User: The site on this aspartate kinase mixes exposed strand backbone, glycine-rich helix surfaces and scattered carboxylates. How can a minibinder of 91 residues cover the nonpolar parts while satisfying the polar ones?

Target: MEIKGNRNVARVTVHGVPDKPGEAGRLFDTLGEHNVNVELISPSPGEGRTMDISFAVTADDLENVVNIIKKLYSHKISFDKEVAMLSLYSDGLGKSPGVAGKVFSTLGDNDINIELISASINSISALIKEKYLEKSIEILKQTLD

Starting binder: SVKYKMKASISPDEKAKFNGKGDPDEILEKAKKLIKFQKKHYEEYLRVRRPELSEEEIEEYMKEFREDAEILLPIVKAAVEDIKEKRRKKQ

Expert: The starting design lays a long loop along the target's strands and sets two helices against the neighboring surface. All structures and binding effects discussed here are computed, not measured. Each variant is compared with the template, the best design so far.

User: How would you describe the impact of E44D on binding?

Expert: Negligible, by prediction, so the template stays. Position 44, in the binder's first helix, rests against target Pro21 with either side chain, so the extra methylene of glutamate seems unnecessary.

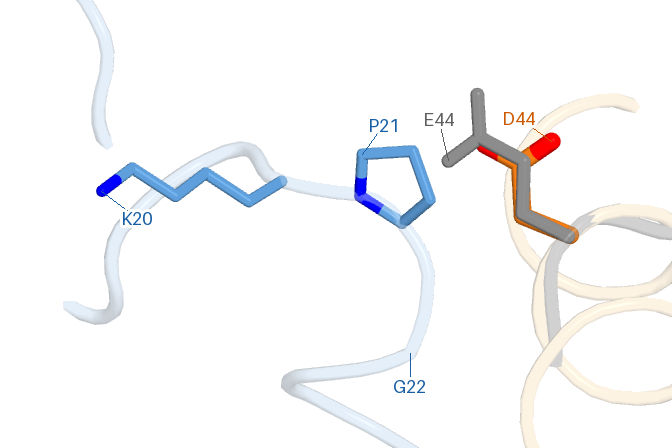
E44D, with the old side chain in gray, the new one in orange, and target Lys20, Pro21 and Gly22 in blue. Throughout, dashed lines are the polar contacts of just the one model drawn; the description keeps to bonds found in a majority of the models.

User: Briefly, what do D68E and L72I do to binding?

Expert: They have no predicted effect and are not kept. In the binder's second helix, position 68 only grazes the target with either acid. Ile72 retains leucine's contacts with target Ser118 and Ala119 and adds Ile117, without evident benefit.

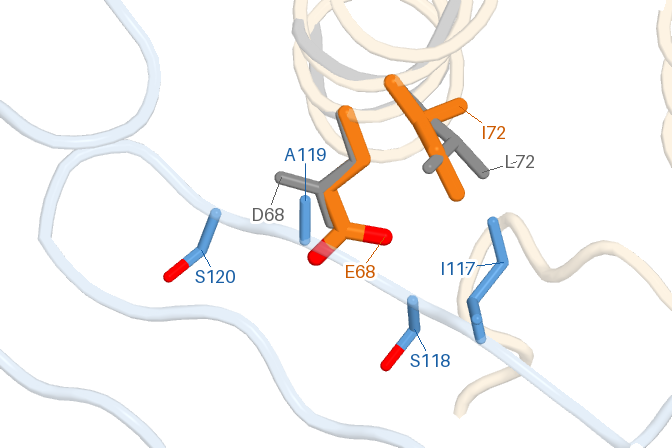
L72I and D68E beside target Ile117, Ser118, Ala119 and Ser120.

User: Is the variant with S11E and L72F worth synthesizing for tighter binding?

Expert: Probably not; predicted binding is about the same, and the template stands. In the binder's loop, Glu11 stays against target Leu116 and adds a salt bridge to Arg11 and a hydrogen bond to Ser54. The larger binder Phe72 reaches target Phe104. However, binder Lys7 loses its hold on target Ser118 and Ala119, which may offset those gains.

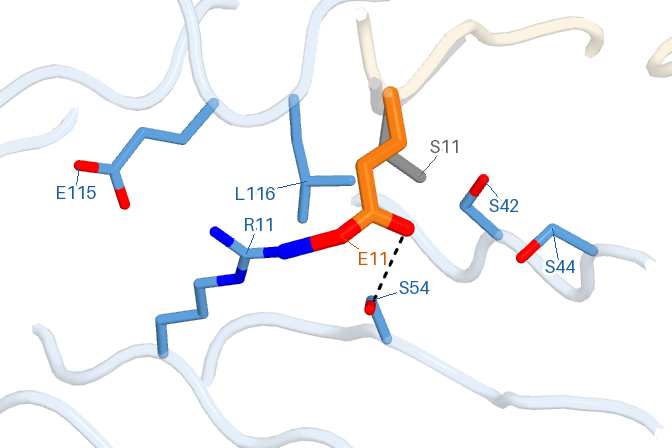
S11E among target residues including Arg11, Ser54 and Leu116.

User: What outcome would you anticipate from D82N?

Expert: Essentially no change in modelled binding, so it is not adopted. Acid and amide both hydrogen-bond to target Ser105 from the second helix, suggesting that this contact needs no charge.

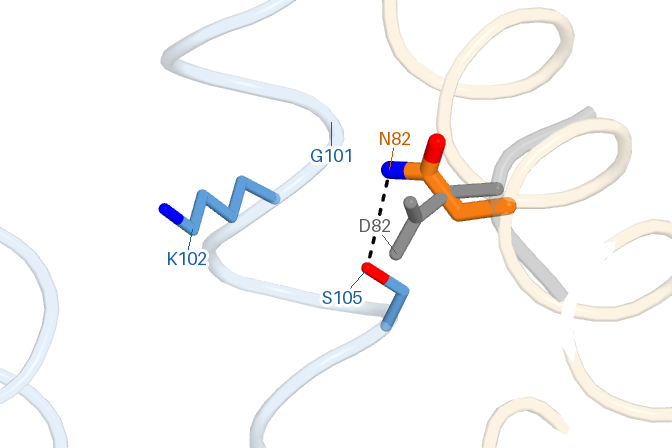
D82N near target Gly101, Lys102 and Ser105.

User: Is the variant with F37G and E44A a stronger binder?

Expert: No, it is predicted to bind about as well, and the template stays. Binder Phe37, in the first helix, covers target Asp19, Pro43, Ser44, Pro45 and Met51, whereas glycine makes no lasting contact. Binder Ala44 still meets target Pro21, but binder Lys40 loses its salt bridge to target Asp19. The contacts do not explain why these losses cost so little.

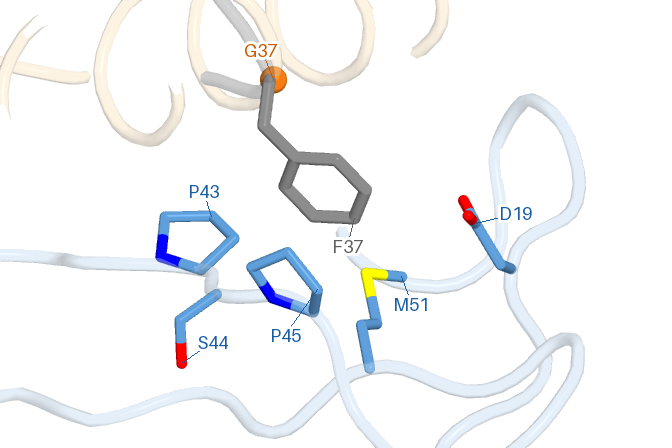
F37G facing target Asp19, Pro43, Ser44, Pro45 and Met51.

User: After A8H and Q38S, does the binder attach better than before?

Expert: No, it is expected to attach about as before, so neither is kept. Loop position 8 remains at the fringe of the interface. In the first helix, the shorter Ser38 still touches target Pro43 but lacks glutamine's hydrogen bond to target Ser42, which therefore looks dispensable.

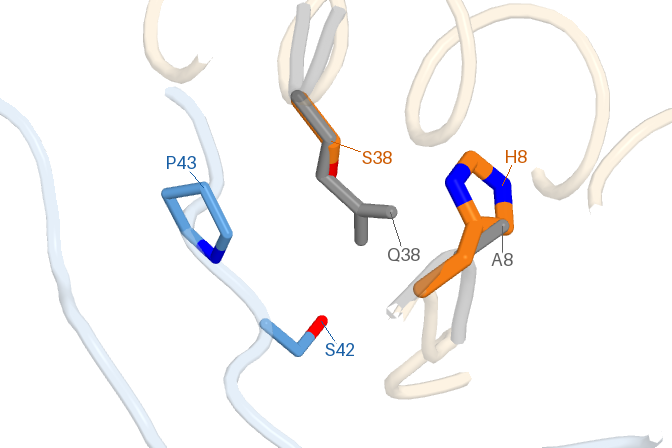
Q38S and A8H, with target Ser42 and Pro43.

User: How would you describe the impact of G20S?

Expert: Positive, according to the prediction, and this variant becomes the template. The binder's loop glycine only brushes target Gly108, and serine brushes Asp111 as well. Such light contacts hardly explain the gain; perhaps replacing a flexible glycine steadies the loop.

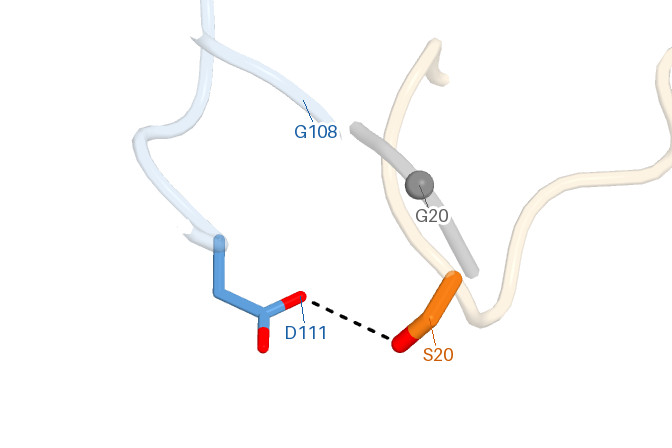
G20S beside target Gly108 and Asp111.

User: Briefly, what do A8E and K40P do to binding?

Expert: They greatly impair predicted binding and are dropped. Binder position 8 remains marginal, while position 40 loses a faint contact with target Asp19. Proline lacks a backbone amide hydrogen and may distort the first helix, which would fit binder Val48 leaving target Pro21 and Gly22. A cost from the new glutamate cannot be excluded.

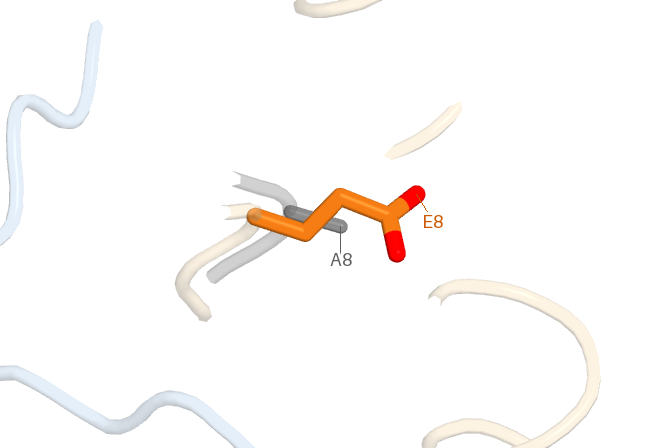
A8E, with no target residue close enough to be drawn.

User: Is the variant with K5F and F18L worth making for tighter binding?

Expert: No, it is predicted to bind worse, so the template stands. Both changes lie in the binder's loop. Phe5 settles against target Val38 and Glu39, where lysine only skims Ile41. Leu18, however, loses the close packing of Phe18 against target Phe104 and Ile117. That hydrophobic patch may need the larger ring, though neither change is tested alone.

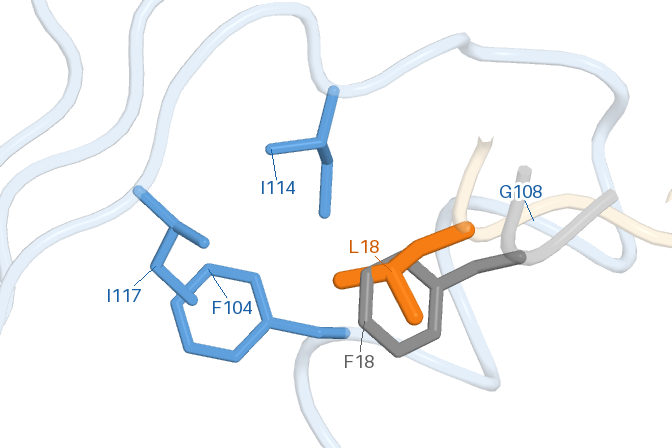
F18L near target Phe104, Gly108, Ile114 and Ile117.

User: What would you anticipate from A8P together with L72F?

Expert: Essentially unchanged binding in the model, so neither is carried forward. The backbone of binder Pro8 gains a hydrogen bond to target Ser118, and binder Phe72 again reaches target Phe104. Meanwhile binder Lys7 lets go of target Ser118, Ala119 and Ser120, so this looks like an even trade.

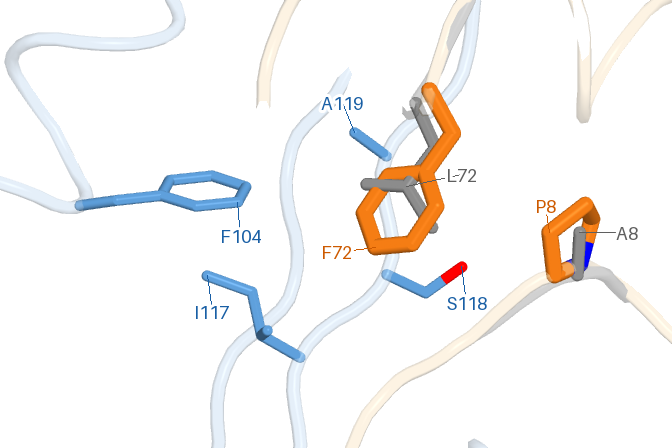
L72F and A8P, with target Phe104, Ile117, Ser118 and Ala119.

User: Is the variant with F37W and K86A a stronger binder?

Expert: No, it is predicted to be weaker and is set aside. Binder Trp37 keeps target Pro43 and Met51 but loses Asp19, Ser44 and Pro45. In the second helix, Ala86 cannot form lysine's salt bridge to target Asp109. Since glycine is tolerated at 37, lost packing alone is an unlikely cause; tryptophan's bulk or the missing charge is more plausible.

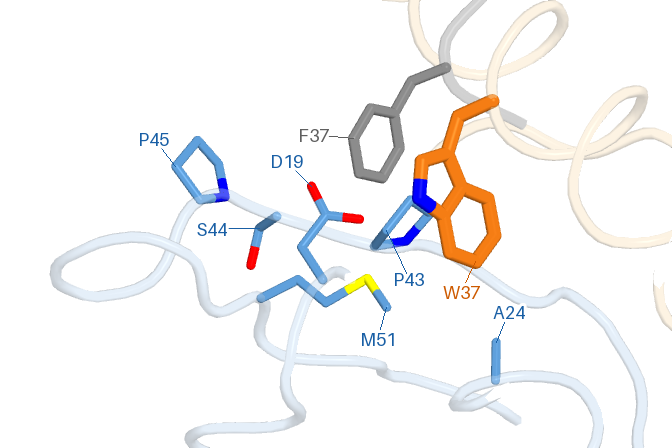
F37W among target residues including Asp19, Pro43 and Met51.

User: After H41E and K90R, does the binder attach better?

Expert: Yes, it is predicted to attach better, and both changes enter the template. In the first helix, Glu41 keeps target Met51 and adds Pro43, but swaps histidine's hydrogen bond to target Asp19 for a normally unfavorable approach of like charges. Near the binder's end, Arg90 just reaches target Asp109, where lysine has no stable contact. Binder Tyr4 also gains contacts with target Gly32, Val36 and Val38. These mixed shifts do not clearly explain the gain.

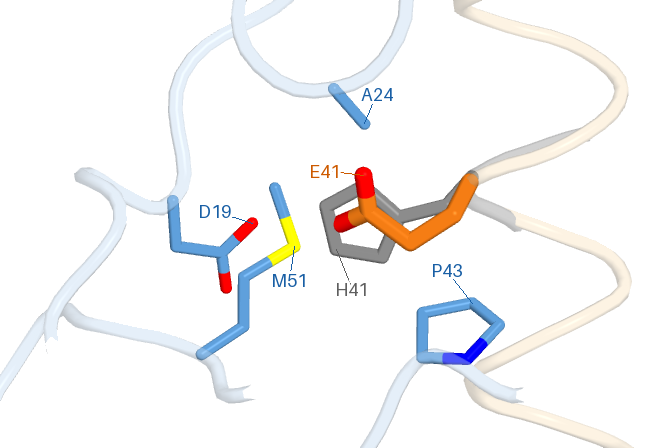
H41E beside target Asp19, Ala24, Pro43 and Met51.

User: How would you describe the impact of Q38N with R49E?

Expert: Strongly negative, by prediction, so the template stays. Binder Asn38 loses the hydrogen bond to target Ser42, although the serine variant tolerates that loss. Suspicion falls more on the charge reversal at the end of the first helix. Binder Arg49 pairs with target Asp29 and covers Gly25; Glu49 gives up both, and its new salt bridge to target Arg26 apparently does not compensate.

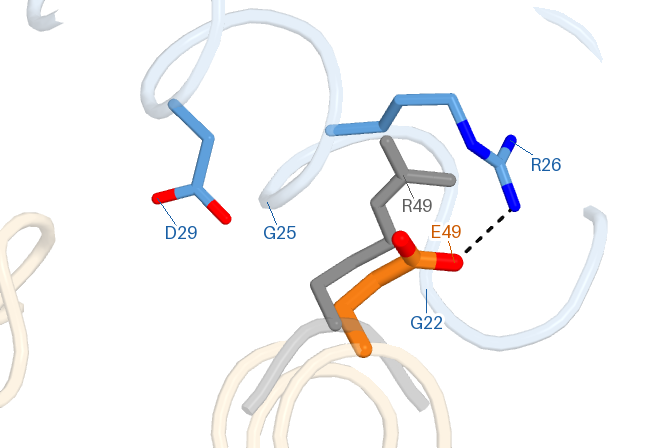
R49E facing target Gly22, Gly25, Arg26 and Asp29.

User: Briefly, Y45K and binding?

Expert: It impairs modelled binding severely and is not kept. Both side chains reach target Gly25 from the first helix, but a flat ring probably covers the backbone exposed at a glycine better than a flexible, charged chain does. Binder Tyr4 also loses target Gly32, Val36 and Val38, suggesting a wider shift in the fit.

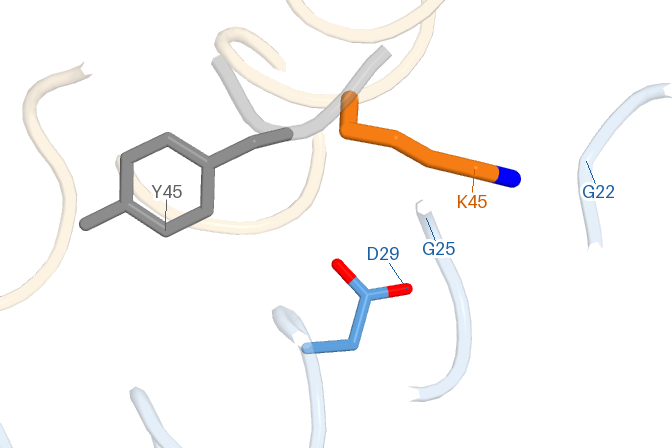
Y45K, with the old binder laid onto the new pose, near target Gly22, Gly25 and Asp29.

User: Is the variant with K7I and I71Q worth synthesizing for tighter binding?

Expert: No, it is expected to bind far worse, and the template stands. In the loop, Ile7 loses lysine's hydrogen bonds to target Ala119 and Ser120. In the second helix, Gln71 gains a hydrogen bond to the backbone of target Ile121 but loses packing against Ala119. Other variants shed those lysine bonds harmlessly, so partly burying a polar amide at 71 may be the larger cost, though the changes are not separated.

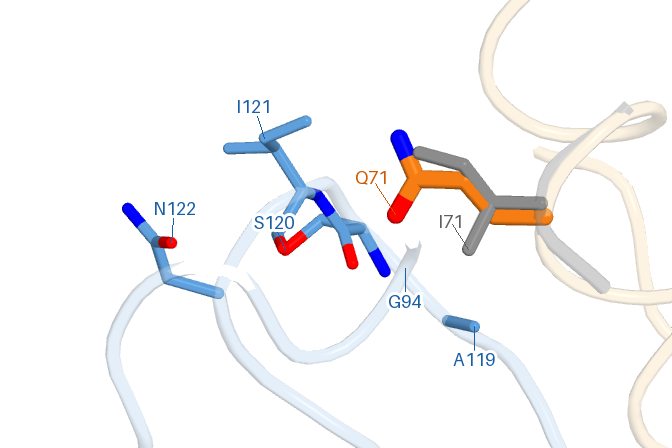
I71Q among target Gly94, Ala119, Ser120, Ile121 and Asn122.

User: What outcome would you anticipate from S9T with A78S?

Expert: An improvement in predicted binding, so both join the template. Binder Ser9 hydrogen-bonds to the backbone of target Ile41. Threonine, with its extra methyl, instead nestles against target Leu40, Ile41, Ser42 and Leu116, and bonds to Ser42 through its backbone. In the second helix, Ser78 keeps alanine's contact with target Pro97 and adds a hydrogen bond to that residue's backbone. Either change could be responsible.

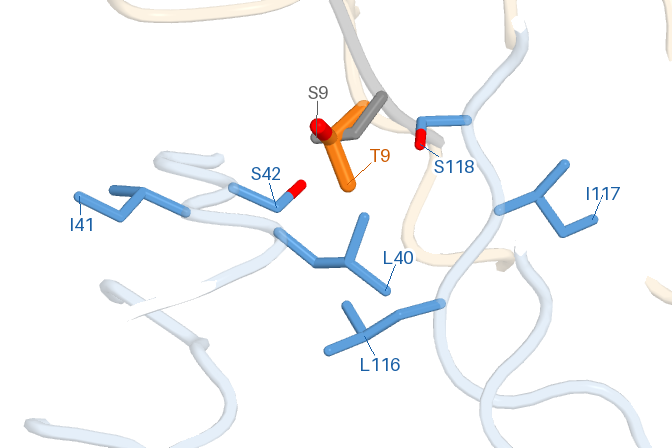
S9T among target residues including Leu40, Ile41, Ser42 and Leu116.

User: Which design is best overall?

Expert: The one carrying S9T, G20S, H41E, A78S and K90R. It is predicted to bind far better than the start, with a confidently modelled interface.

Final binder: SVKYKMKATISPDEKAKFNSKGDPDEILEKAKKLIKFQKKEYEEYLRVRRPELSEEEIEEYMKEFREDAEILLPIVKSAVEDIKEKRRKRQ

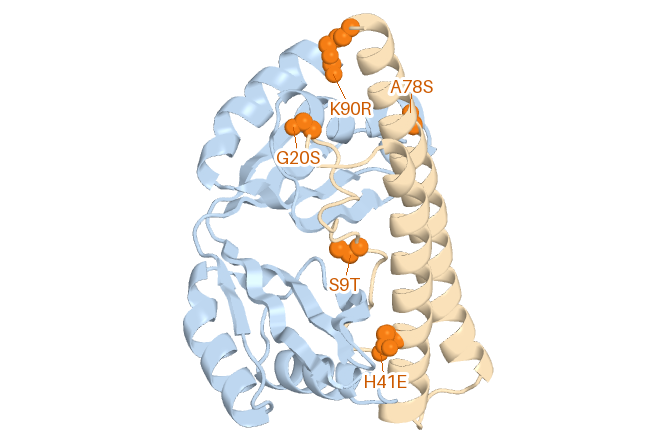
The final complex, with the target in pale blue, the binder in pale orange, and side chains that differ from the start as orange spheres.

User: What does this target want from a binder?

Expert: The predictions favor a loop fitted closely to the target's strands, with binder Thr9 against target Leu40 and Leu116, and binder Ile10 pairing backbones with target Ile117. Further along, they favor an aromatic ring at 18 over target Phe104, and serine at 20, which in the final model hydrogen-bonds to target Asp111.

On the binder's helices, they favor tyrosine at 45 over target Gly25, arginine at 49 for target Asp29, a hydrophobic side chain at 71, a small hydroxyl at 78 for target Pro97, and a positive charge near target Asp109. Of these preferences, only those at 20 and 45 rest on single changes.

Binder positions 44, 72 and 82 tolerate the replacements tried, and added contacts alone do not ensure a gain. The predictions disfavor lysine at 45 and, less certainly, proline within the first helix, tryptophan at 37, an acid at 49 and a polar side chain at 71.